User: The target is the SAV-6107-like HEPN domain-containing protein from Nocardiopsis.

Target sequence: MSDREFLALVGRRPGMYTLSATYGRVVAFLHGYEMQARRRGESVLDGFDRWIEERGTPRGATGWWGQAHRVAFPDRDRVTDLAPEEDAHAVAVLFRLLDGFLADRERGWGA

Starting minibinder sequence: SEEEEEDELFLAFLIGAFASMLRGIENGLPFDVELWYKAFKSLTDNPKYDKLIDYMYEELKKSQ

Backbone model:
Amino acid sequence: MSDREFLALVGRRPGMYTLSATYGRVVAFLHGYEMQARRRGESVLDGFDRWIEERGTPRGATGWWGQAHRVAFPDRDRVTDLAPEEDAHAVAVLFRLLDGFLADRERGWGA
Amino acid sequence: SEEEEEDELFLAFLIGAFASMLRGIENGLPFDVELWYKAFKSLTDNPKYDKLIDYMYEELKKSQ
């Protein structure tokens, strides 16, 4: 099973992997996943911020998780204390972007 | 509370790291369980996660 296939499963049921599907916990999960990949000389998320930027959302200080959050809530300056449905929306946006990125990378993006 | 939120974020991080490690093992990558154990023990002083890391370590040893 590839990283893309596994992360698609996570995106369908994020609460199974993070106990609750808040945006912050999903982001933490992905940081841990990336950290372990890098320890074995790989990377799942390298270039994700540039990929999102090419699609119209500037990087900013927080990289891909701030960008995905901005895509989910383009009309807000700051987002604090998300309601459960807002968390679910942000998580869904994040996994949609991630799958698009990984698909494009499989086809040669960023080589 | 802030303490509970931080614990839950660290747990999610740890689960993500463990999932990635299992991906590597499934793909035939060599795995140094002792090096993994030392690395993850260095990430936290919290006794709750200390015990969880010990449990994961024992389970990983059984699969080798």

Expert: The structures and binding effects here are computed, not measured, and may be mistaken.

User: Which way does affinity move with Ser20Gly + Leu29Val in the binder?

Expert: It is predicted to stay put, so the starting sequence remains the working design. Ser20, in the binder's first helix, packs against target Tyr33 and Gln36 and hydrogen-bonds to Arg40 and the Tyr33 backbone. Glycine keeps only a backbone bond to Arg40. Possibly compensating, the binder's loop residue Val29 sits closer against Arg40, and binder Glu26 bonds to the backbone of target Met1.

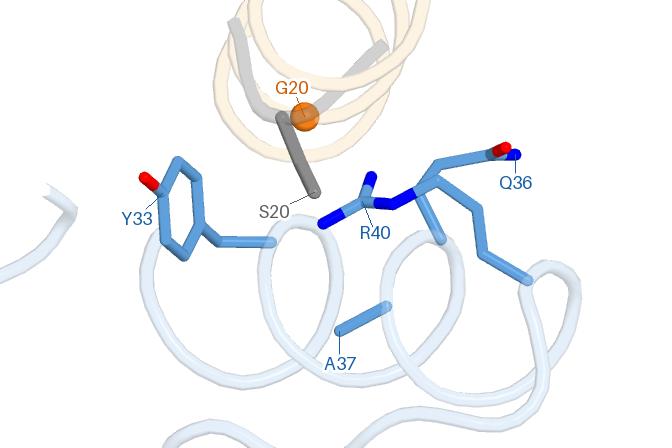
Ser20Gly near target Tyr33, Gln36, Ala37 and Arg40, with the old side chain gray, the new residue orange and the target blue. Here and below, any dashes link polar atoms that lie close in one sampled model; the text goes by what most predictions agree on, which may be fewer bonds.

User: Where does the Ile15Thr mutant land relative to the working design?

Expert: On par in the predictions, and it is not kept. Both side chains rest on target Phe29, suggesting that this first-helix contact needs little hydrophobic bulk. Binder Leu11 loses contact with target Leu19 at no evident cost.

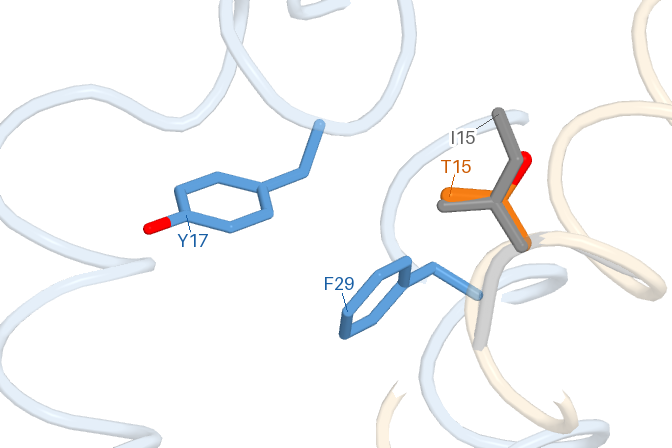
Ile15Thr beside target Tyr17 and Phe29.

User: Is Ile15Thr + Ala19Tyr harmful or helpful to the complex?

Expert: Helpful, as modelled, and this becomes the working design. Binder Ala19 touches target Phe6 and Tyr33, while tyrosine also reaches Tyr17 and Phe29. Thr15 still meets Phe29, though a few contacts elsewhere lapse. Since Ile15Thr alone is neutral, the gain probably comes from tyrosine filling out this aromatic patch.

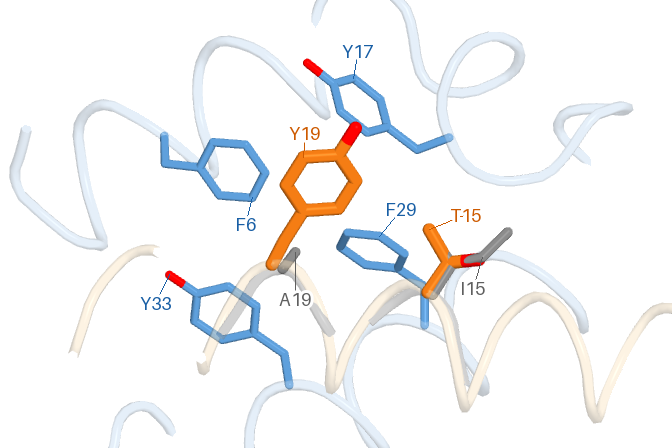
Ala19Tyr and Ile15Thr among target Phe6, Tyr17, Phe29 and Tyr33.

User: What's the binding verdict on Ser20Leu?

Expert: Strongly unfavorable in the predictions, with no reliable bound structure. In the working design, binder Ser20 nestles against target Tyr33 and Gln36, bonding to Arg40 and the backbones of Tyr33 and Ala37. Leucine has no hydroxyl, but neither does the tolerated glycine, so crowding is the likelier problem.

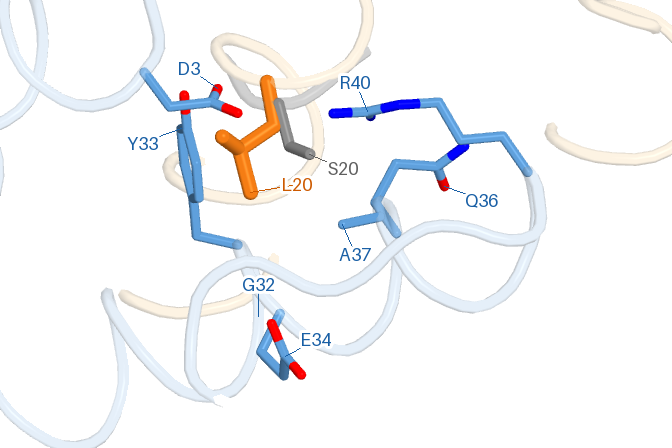
Ser20Leu laid onto the working design's pose, near target Tyr33, Gln36, Ala37 and Arg40.

User: If we swap in Gly16Met, does the binder hold on any differently?

Expert: Yes, it is expected to lose hold badly, and its placement becomes uncertain. Binder Gly16 just grazes target Phe29, Gly32 and Tyr33. Having no side chain probably lets the helices lie close together, leaving no room for methionine.

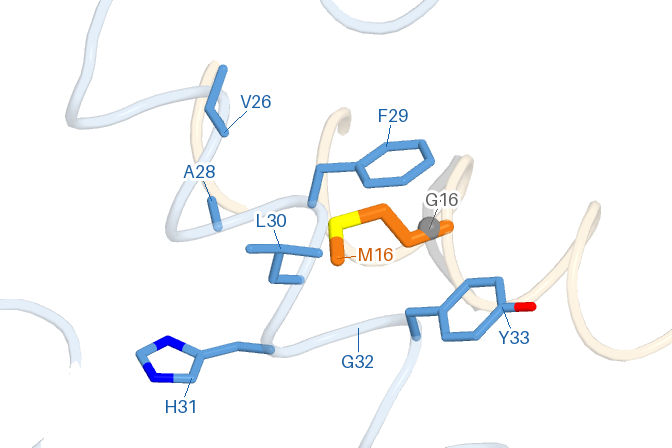
Gly16Met overlaid on the working design's pose, facing target Phe29, Gly32 and Tyr33.

User: Which way does affinity go with Tyr19Val + Leu29His?

Expert: Predicted affinity hardly moves, so the working design stands. Valine keeps target Phe6 and Tyr33 but gives up Tyr17 and Phe29, while histidine packs against Arg40 as leucine does. Binder Arg23 gains a salt bridge to target Asp3 and bonds to the Met1 and Ser2 backbones, which may offset the lost ring.

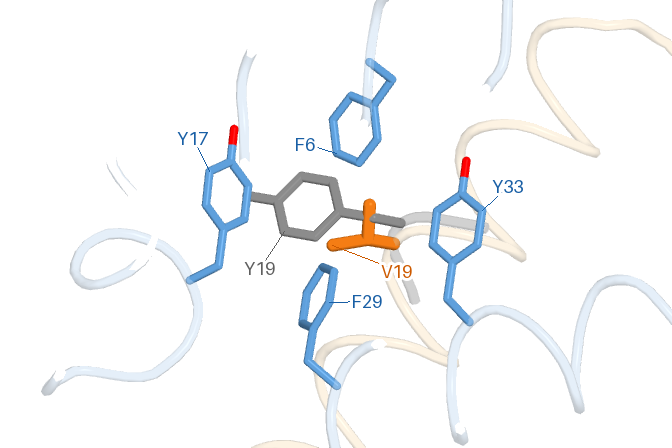
Tyr19Val among target Phe6, Tyr17, Phe29 and Tyr33.

User: Where does Tyr19Arg + Ala39Met land?

Expert: Far below the working design, by prediction, without a dependable docking position. Arginine would bring charge into the aromatic patch that binder Tyr19 occupies. Ala39, in the binder's second helix, only brushes target Arg39, but a longer side chain there could share the blame.

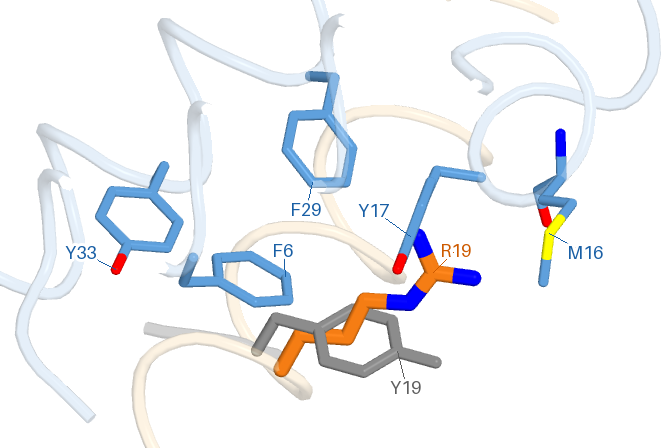
Tyr19Arg laid onto the working design's pose, near target Phe6, Tyr17, Phe29 and Tyr33.

User: Does Tyr19Glu + Glu26Val help or harm the complex?

Expert: It is predicted to do great harm, leaving no trustworthy arrangement. Binder Glu26 makes only glancing contact with target Met1, so the likelier cause is a carboxylate replacing Tyr19 among the target's rings. Both charges look unwelcome there, although neither is tested alone.

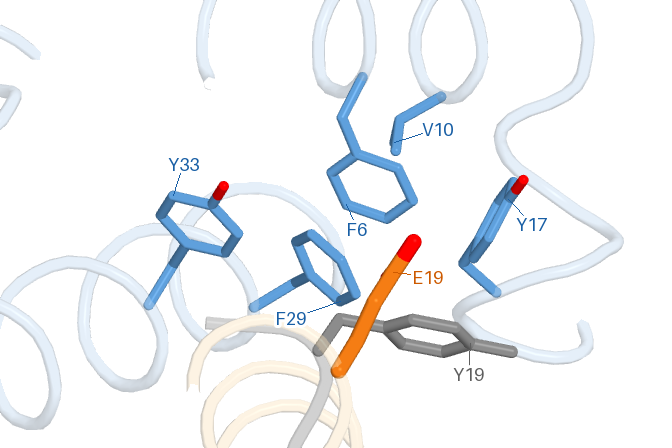
Tyr19Glu overlaid on the working design's pose, near target Phe6, Tyr17, Phe29 and Tyr33.

User: What's the verdict on Leu9Ser + Phe13Met?

Expert: Much weaker predicted binding, with no clear bound position. Binder Leu9 covers target Gly24, Arg25 and Ala28, and one turn along, binder Phe13 covers His31, Gly32 and Met35. A small polar group and a flexible chain probably cover this surface poorly, but their effects cannot be separated.

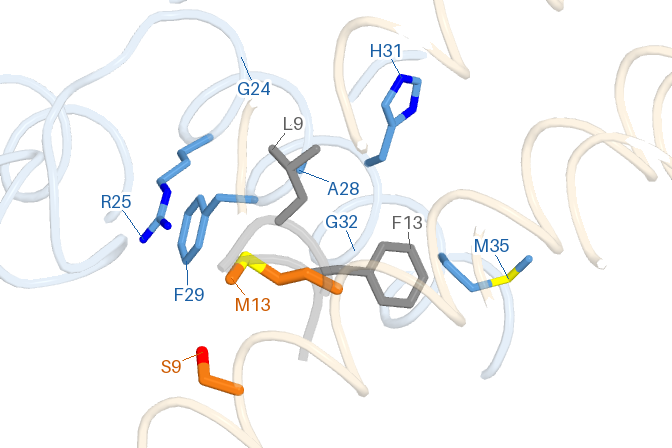
Leu9Ser and Phe13Met along target Gly24, Arg25, Ala28, His31, Gly32 and Met35.

User: With Glu5Ser + Thr15Asn, does the binder grip any differently?

Expert: Not really, in the model, and neither edit is kept. Binder position 5 has no lasting target contact either way. Asn15 retains target Phe29 and adds a hydrogen bond to the Tyr17 backbone, and binder Glu4 bonds to target Thr22, all without a net gain.

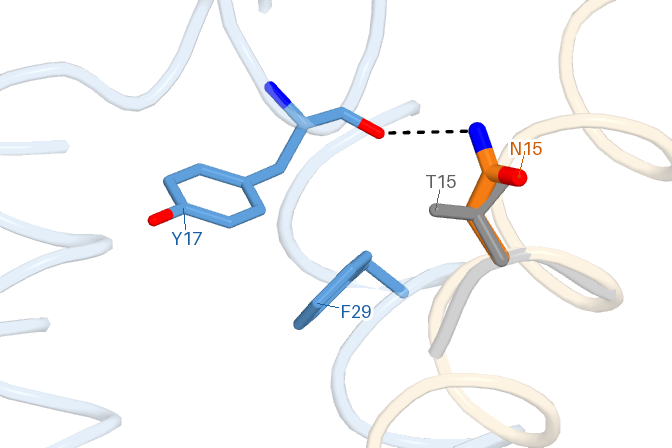
Thr15Asn beside target Tyr17 and Phe29.

User: In which direction does Glu5Leu + Tyr19Pro take affinity?

Expert: Sharply downward, as predicted, and no convincing complex forms. With binder Glu5 making no regular contact, suspicion falls on proline. It removes the ring from the target's aromatic patch and, unlike valine, is likely to distort the binding helix.

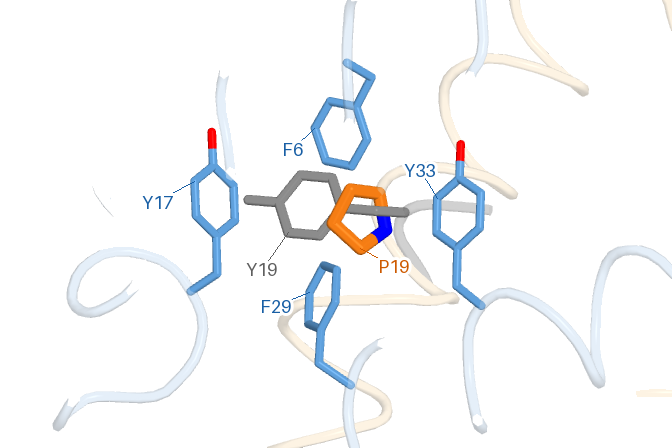
Tyr19Pro laid onto the working design's pose, near target Phe6, Tyr17, Phe29 and Tyr33.

User: How does Thr15Trp + Ser20Asp compare with the working design?

Expert: It falls far below in the predictions, and its docking is unresolved. Tryptophan may be too large for threonine's place against target Phe29. Aspartate could attract target Arg40, but would force a larger, charged group into serine's snug site by Tyr33. Either could be responsible.

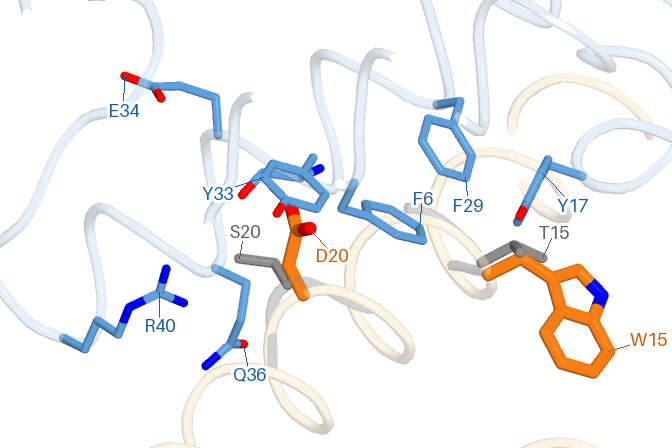
Thr15Trp and Ser20Asp overlaid on the working design's pose, near target Phe29, Tyr33, Gln36 and Arg40.

User: Is Ala12Met + Leu29Tyr helpful or harmful?

Expert: Very harmful, as computed, with no credible binding arrangement. Binder Ala12 sits against target Arg25, where methionine may wedge the helices apart. The binder's loop position 29, against target Arg40, accepts valine and histidine in other mutants, but tyrosine cannot be cleared.

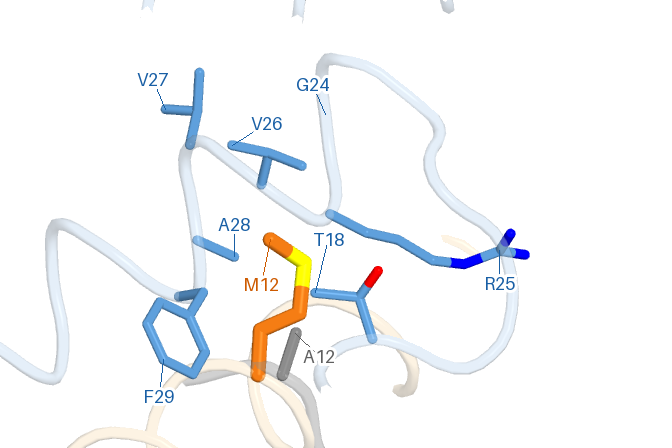
Ala12Met laid onto the working design's pose, near target Thr18, Arg25, Ala28 and Phe29.

User: What's the binding verdict on Met21Asp?

Expert: Much stronger predicted binding, making this the working design. Methionine, in the first helix, only packs against target Gln36. Aspartate keeps that contact, hydrogen-bonds to Gln36 and forms a salt bridge with target Arg40, so a short acid appears to suit this polar spot. Binder Ala17 and Phe40 also settle against Gln36, while Ser20 leaves it.

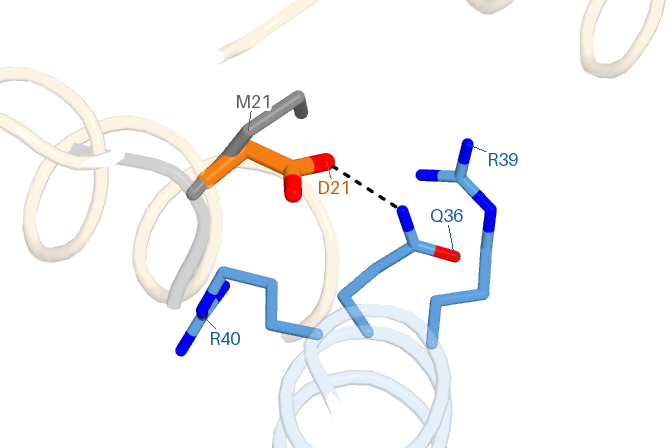
Met21Asp beside target Gln36, Arg39 and Arg40.

User: Does swapping in Glu8Asp + Thr15Ser change the binder's hold?

Expert: Not appreciably, by prediction, so the working design stays. The shorter Asp8 loses glutamate's packing and salt bridge with target Arg25. Ser15 keeps target Phe29 and bonds to the Tyr17 backbone, while binder Leu11, Ala12 and Phe40 pick up contacts. These shifts may cancel.

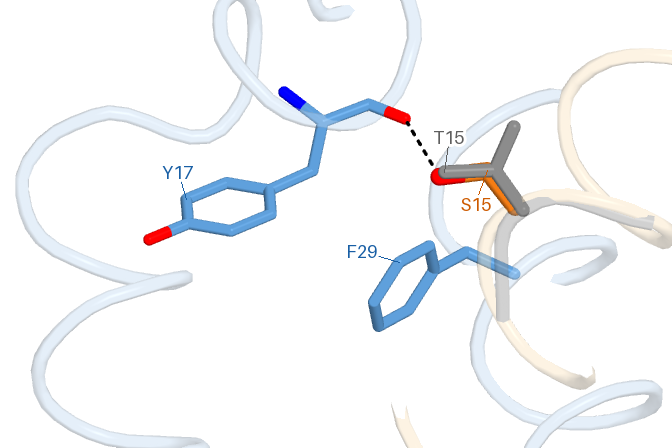
Thr15Ser beside target Tyr17 and Phe29.

User: Which way does affinity move with Arg23Pro?

Expert: Steeply downward in the model. Binder Arg23 lies against target Phe6, whereas proline merely skims Met1. Proline also lacks the backbone hydrogen a helix needs, so it probably disturbs this stretch of the first helix too.

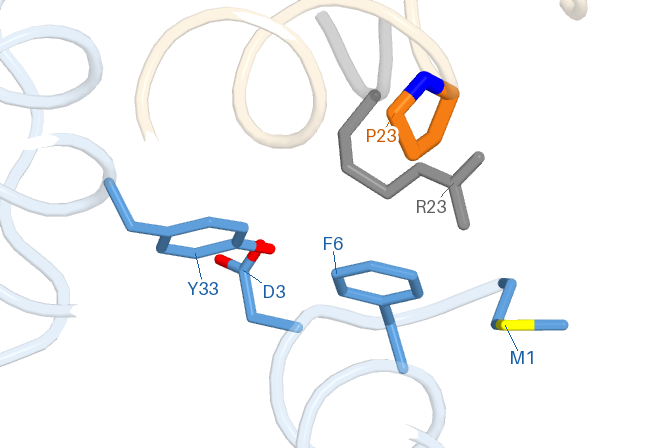
Arg23Pro near target Met1, Asp3, Phe6 and Tyr33.

User: Where does Leu9Gln + Ala12Met land?

Expert: Far below the working design in the predictions, with the binder shifted on the target. Gln9 loses leucine's contacts with target Gly24, Arg25 and Ala28, and Met12 leaves Arg25 and hardly reaches Ala28. Lost hydrophobic cover and added bulk are both plausible causes.

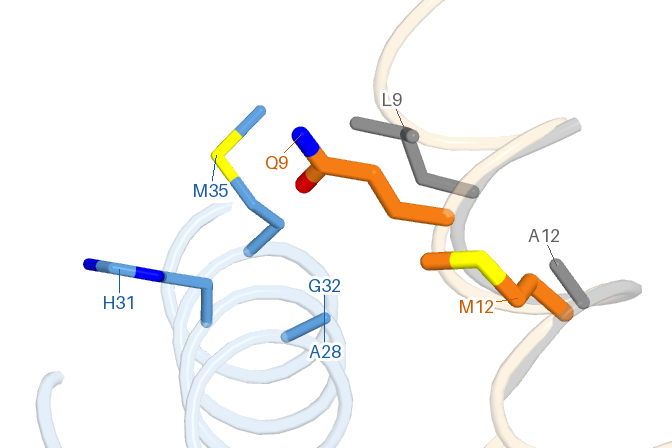
Leu9Gln and Ala12Met near target Ala28, His31, Gly32 and Met35, with the old binder laid onto the new pose.

User: Which design comes out best, and what does this target want?

Expert: The best carries Ile15Thr + Ala19Tyr + Met21Asp. Its interface is modelled with confidence, and its predicted binding is far better than the start's.

Final sequence: SEEEEEDELFLAFLTGAFYSDLRGIENGLPFDVELWYKAFKSLTDNPKYDKLIDYMYEELKKSQ

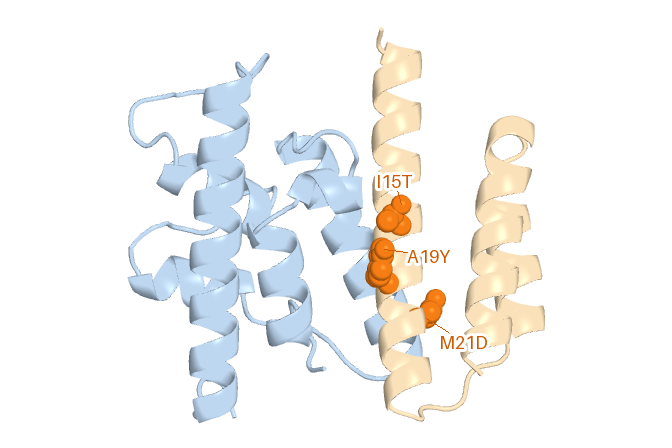
The whole final complex, with the target pale blue, the binder pale orange and the side chains that differ from the start as orange spheres.

The predictions favor a closely fitting first helix, with aspartate at binder position 21 to engage target Gln36 and Arg40, and tyrosine at 19 against the target's aromatic patch, though valine passes alongside Leu29His. They support keeping binder Leu9 and Phe13 over the surface from target Gly24 to Met35, and binder Arg23 against target Phe6, although the evidence for 9 and 13 comes from paired edits.

They also favor small residues at binder positions 16 and 20, and probably 12. Position 15 accepts isoleucine or modest polar side chains, and the salt bridge from position 8 appears dispensable. The things to avoid are bulk at the tight positions, charge at 19, polar replacements for Leu9 and proline in the binding helix.